The nanobody covers a mixed surface on a response regulator from the Parcubacteria group, where helices and neighbouring loops present hydrophobic side chains among polar and charged ones. The structures here are computed, so read every effect on binding as a prediction, with nothing measured.

Target sequence: MRKILIIEDEQMLANMYRDKLEREGLEVLTAATSEEGFQKAKAEKPDAILLDIILQNTNGLSFLWKKQDDPDIASIPVIAFSNFEDPKVKREALTLGACAYLLKTSHTPKDIVSQLKSCMLPENNPNENNPNN

Starting nanobody: QVQLVQSGGGLVQAGGSLRLSCAASVRLSSMFYIGWYRQAPGKQRELVADIFGYGRKYYADSGKGRFTISRDNAKNTVYLQMNRLKPEDTAVYYCHALVFIRGIEDAWGQGTQVTVSS

Numbering runs sequentially along each chain, without an antibody scheme. At the start, the binder's Phe32 in CDR1 lies against target Ile53, Ile54, Asn59, Leu61 and Val89. CDR2 gathers around target Glu92, while CDR3 reaches target Ile54, Gln56, Phe84 and Asp86.

Against the starting design, the phenylalanine 52 to alanine mutant loses on predicted affinity. This CDR2 ring rests against target Leu61, Lys88 and Glu92, and without it the binder cannot be placed reliably. A methyl group probably leaves too much of that space empty.

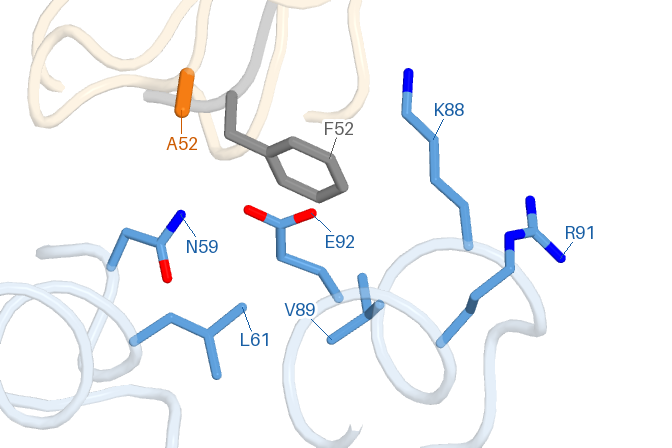
Phenylalanine 52 to alanine near target Leu61, Lys88 and Glu92, with the old side chain gray, the new one orange and target residues blue. Dashes in these pictures mark polar contacts in a single prediction; the text goes by what most predictions agree on, which may be fewer bonds.

The mutant combining tyrosine 54 to lysine and tyrosine 58 to asparagine, both in CDR2, is expected to bind more weakly than the start. Binder Tyr54 touches target Leu61, Ser62, Trp65 and Leu96 and hydrogen bonds to Glu92, whereas binder Tyr58 has no consistent contact. The mutant's placement is uncertain. Losing the ring at 54 is a plausible cause, though the two effects cannot be separated.

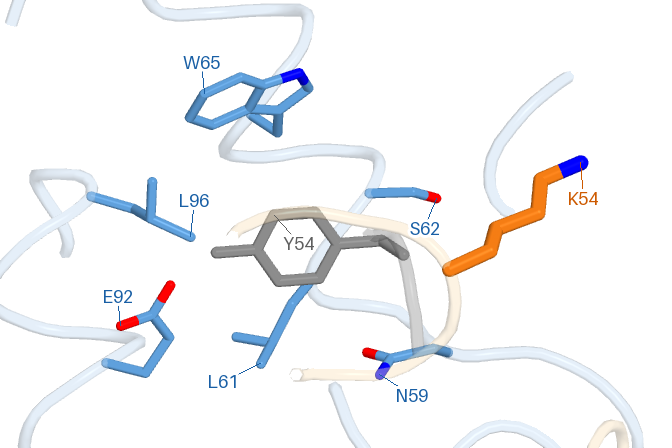
Tyrosine 54 to lysine, laid onto the earlier design's pose, near target Leu61, Trp65 and Glu92.

If phenylalanine 100 is changed to isoleucine in CDR3, predicted binding is comparable. The ring's contacts with target Ile54 and Gln56 give way to glancing ones with Ile54, Asn57, Thr58 and Asn59, and binder Phe32 loses touch with target Ile54. The ring seems dispensable, but the starting design stays.

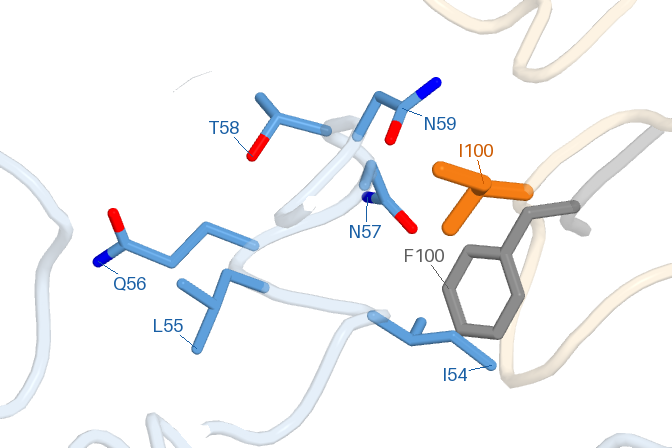
Phenylalanine 100 to isoleucine beside the target loop from Ile54 to Asn59.

The binder bearing aspartate 106 to asparagine outperforms the start in the predictions, and the replacement is kept. It removes a negative charge from CDR3, but neither side chain touches the target consistently, so contacts do not explain the gain.

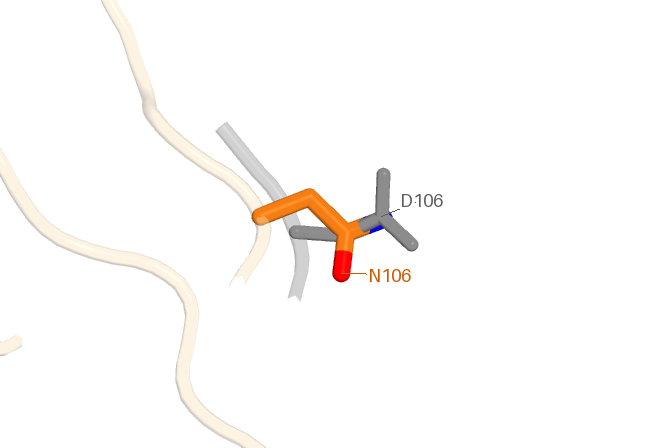
Aspartate 106 to asparagine, with no target residue close enough to draw.

With phenylalanine 100 to isoleucine, isoleucine 101 to valine and arginine 102 to histidine, the target is predicted to find the binder an unchanged partner. In CDR3, position 100 goes from resting on target Ile54 to grazing that loop, 101 loses a backbone hydrogen bond to target Gln56, and 102 has no lasting contact either way. None of these is retained.

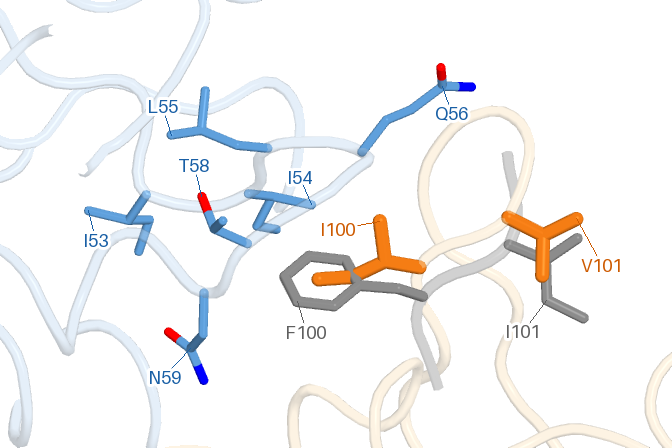
Phenylalanine 100 to isoleucine and isoleucine 101 to valine near target Ile54 and Gln56.

If phenylalanine 52 to alanine and arginine 56 to phenylalanine are introduced together, modelled binding weakens greatly. In CDR2 of the best design so far, Phe52 contacts target Leu61, Val89 and Glu92, and binder Arg56 forms a salt bridge with that glutamate. The mutant has no dependable binding geometry. Removing the charge pair probably compounds the loss of the ring at 52.

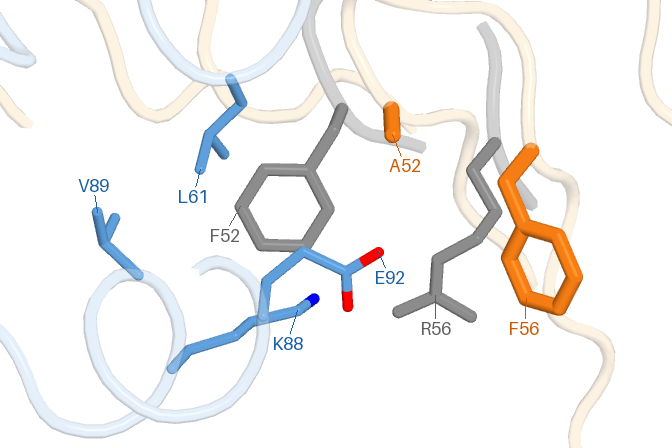
Phenylalanine 52 to alanine and arginine 56 to phenylalanine near target Leu61, Val89 and Glu92.

Against the best design so far, the mutant with glycine 53 to methionine, phenylalanine 100 to isoleucine and isoleucine 104 to valine wins on predicted affinity. Met53 in CDR2 only brushes target Asn59, as glycine does. In CDR3, position 100 shifts from target Ile54 to Asn59, and Val104 preserves the contacts with target Ile54 and Phe84.

Elsewhere, hydrogen bonds appear from the binder's Met31 backbone to target Asn59 and from framework Tyr37 to target Lys88. Target Val89 also trades binder Phe52 for Tyr33. The interface may be settling differently, but no single replacement can take the credit. All three carry forward.

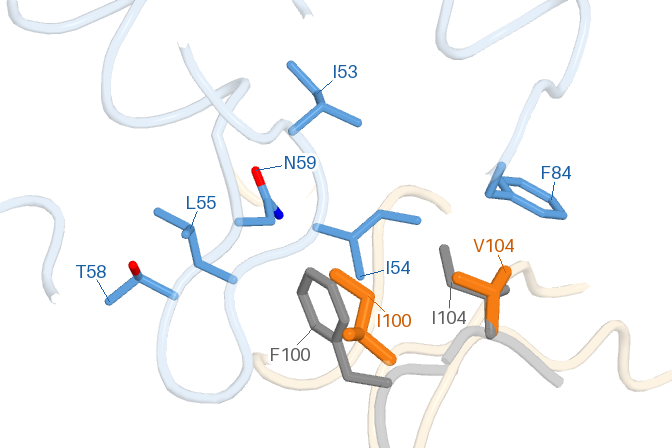
Phenylalanine 100 to isoleucine and isoleucine 104 to valine near target Ile54, Asn59 and Phe84.

The tyrosine 33 to tryptophan mutant is expected to bind far more weakly than the best design so far. This CDR1 tyrosine lies against target Lys88 and Val89. The larger indole may not fit there, although the mutant's placement is too uncertain to tell.

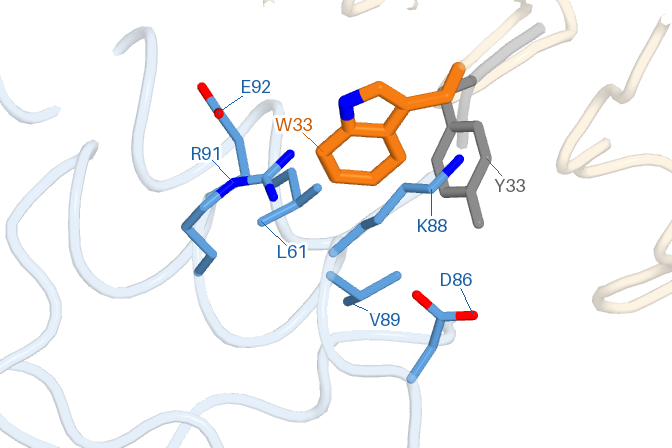
Tyrosine 33 to tryptophan near target Asp86, Lys88 and Val89.

If leucine 98 is changed to isoleucine in CDR3, predicted binding is poorer. Leucine reaches target Phe84 and Asp86, while isoleucine keeps only Phe84, and binder Tyr33 loses target Val89. Since the two side chains are the same size, the position of the branch probably matters.

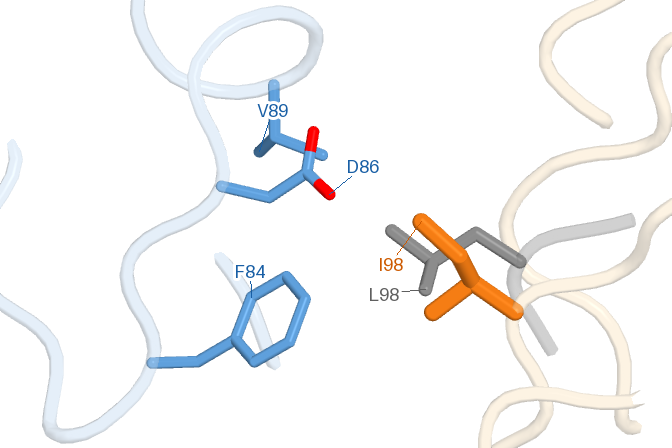
Leucine 98 to isoleucine near target Phe84, Asp86 and Val89.

The binder bearing phenylalanine 32 to tryptophan, tyrosine 54 to phenylalanine and arginine 56 to valine falls far below the best design so far in computed binding. No reliable complex emerges. The first replacement adds bulk against target Ile53, Ile54, Leu61 and Val89, and the others remove the hydroxyl and the charge that engage target Glu92. Crowding, lost polar bonds or both could be responsible.

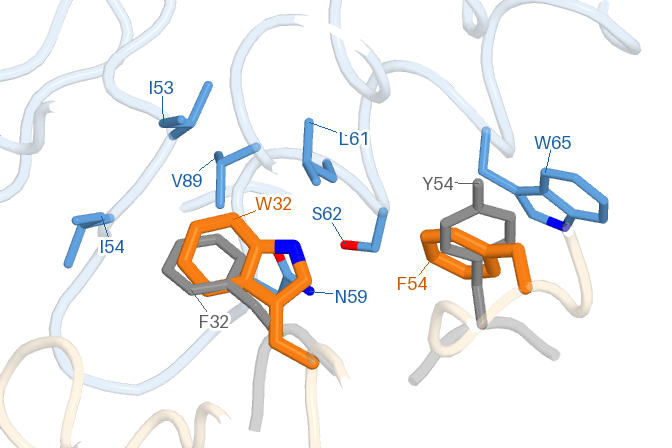
Phenylalanine 32 to tryptophan and tyrosine 54 to phenylalanine near target Ile53, Leu61 and Trp65.

With isoleucine 100 to arginine, the target is predicted to find the binder a much looser partner. Isoleucine sits against target Asn59, and the arginine mutant cannot be positioned with confidence. Since phenylalanine and isoleucine are both tolerated, a long, positively charged side chain seems ill suited to this spot.

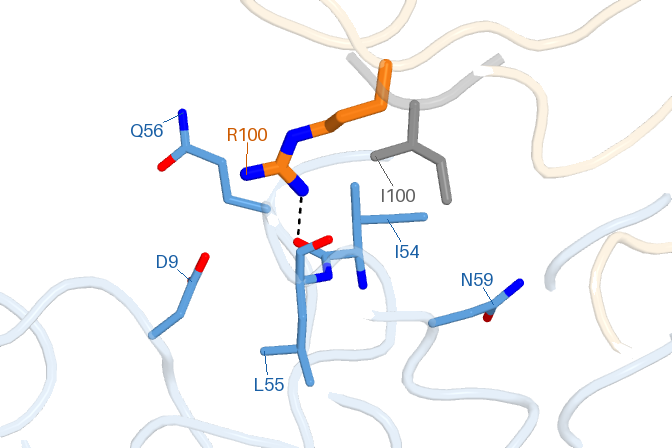
Isoleucine 100 to arginine near target Asp9, Ile54 and Asn59.

If methionine 53 to serine is introduced, modelled binding improves, and the replacement is kept. Where methionine merely skims target Asn59, serine hydrogen bonds to it. A small hydroxyl suits that polar residue, apparently enough to outweigh losing the bond between the binder's Met31 backbone and the same asparagine.

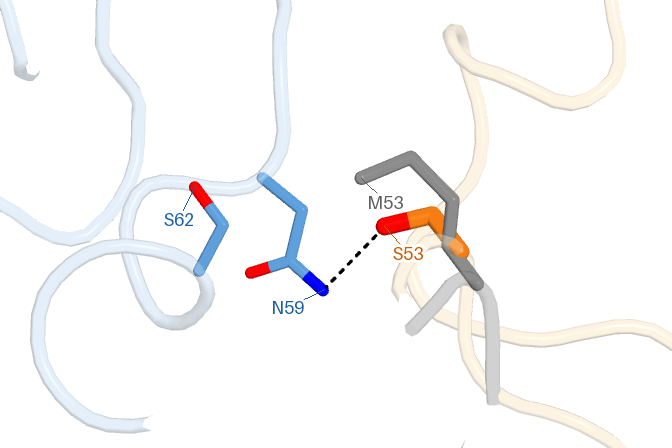
Methionine 53 to serine near target Asn59 and Ser62.

Against the best design so far, the tyrosine 54 to threonine mutant loses on predicted affinity. Threonine still touches target Trp65 and hydrogen bonds to Glu92, but it no longer reaches Leu61, Ser62 or Leu96. This suggests that the ring's broad coverage matters beyond the hydrogen bond.

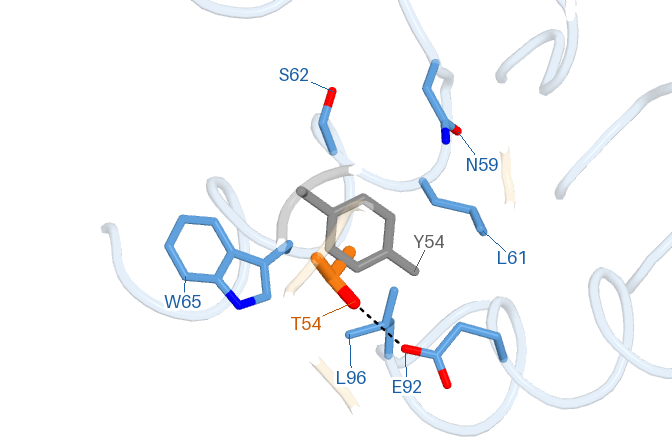
Tyrosine 54 to threonine near target Leu61, Trp65, Glu92 and Leu96.

The mutant pairing leucine 28 to phenylalanine in CDR1 with isoleucine 101 to glutamate in CDR3 is expected to bind more strongly than the best design so far, and both replacements stay. Neither position holds a stable target contact before or after, which leaves the gain unexplained.

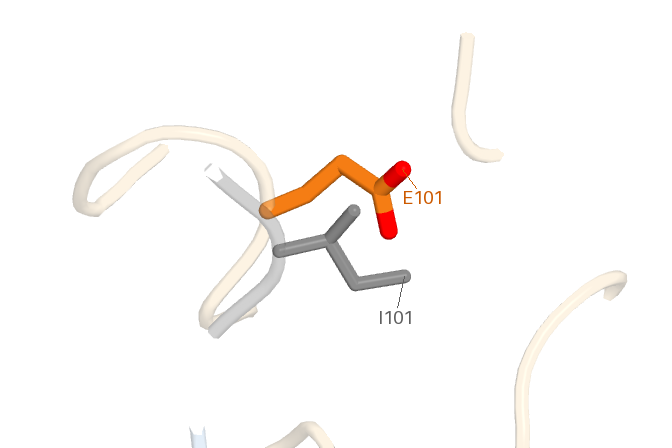
Isoleucine 101 to glutamate, with no target residue near enough to show.

If glutamate 105 is changed to arginine, predicted binding is comparable, so glutamate remains. Neither side chain at this CDR3 position engages the target steadily, which may be why reversing the charge matters so little.

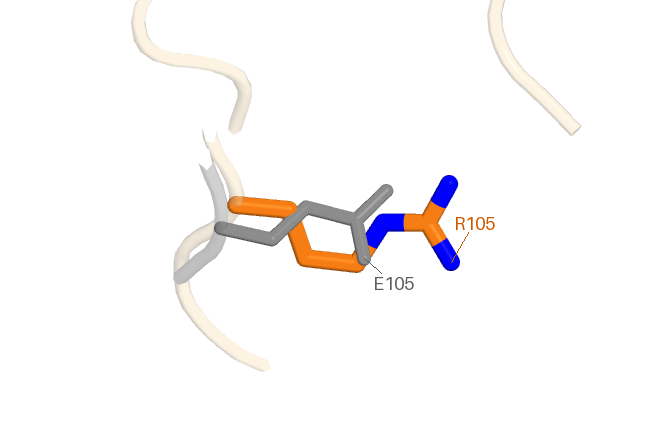
Glutamate 105 to arginine, with no target residue within drawing range.

The best design overall carries Phe28, Ser53, Ile100, Glu101, Val104 and Asn106. It is predicted to bind far better than the start, with a confidently modelled interface.

Final sequence: QVQLVQSGGGLVQAGGSLRLSCAASVRFSSMFYIGWYRQAPGKQRELVADIFSYGRKYYADSGKGRFTISRDNAKNTVYLQMNRLKPEDTAVYYCHALVIERGVENAWGQGTQVTVSS

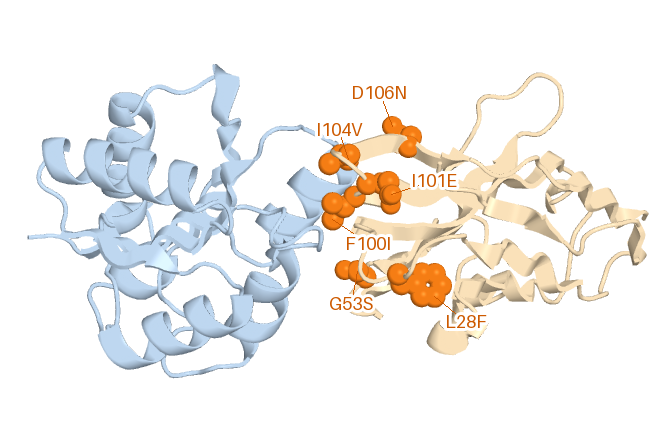
The final complex, with the target pale blue, the binder pale orange and side chains that differ from the start as orange spheres.

For this target, the predictions favor aromatic side chains at binder positions 32, 33, 52 and 54, covering the surface from target Ile53 and Ile54 across Leu61 and Trp65 to Lys88, Val89 and Glu92. Polar partners complete the modelled fit. Target Glu92 takes a salt bridge from binder Arg56 and hydrogen bonds from Tyr54 and Tyr58, target Lys88 pairs with binder Asp50 and Tyr37, and target Asp86 bonds to binder Tyr33. Opposite target Asn59, a small hydrogen-bonding residue is favored at binder position 53. In CDR3, moderate hydrophobic side chains serve: leucine at 98, isoleucine at 100 and valine at 104.

The predictions argue against shrinking the binder's rings at 52 or 54, enlarging 33 to tryptophan, moving the branch at 98 or putting arginine at 100. Combinations that remove binder Arg56 also fare badly, including one with tryptophan at 32, although neither position is tested alone.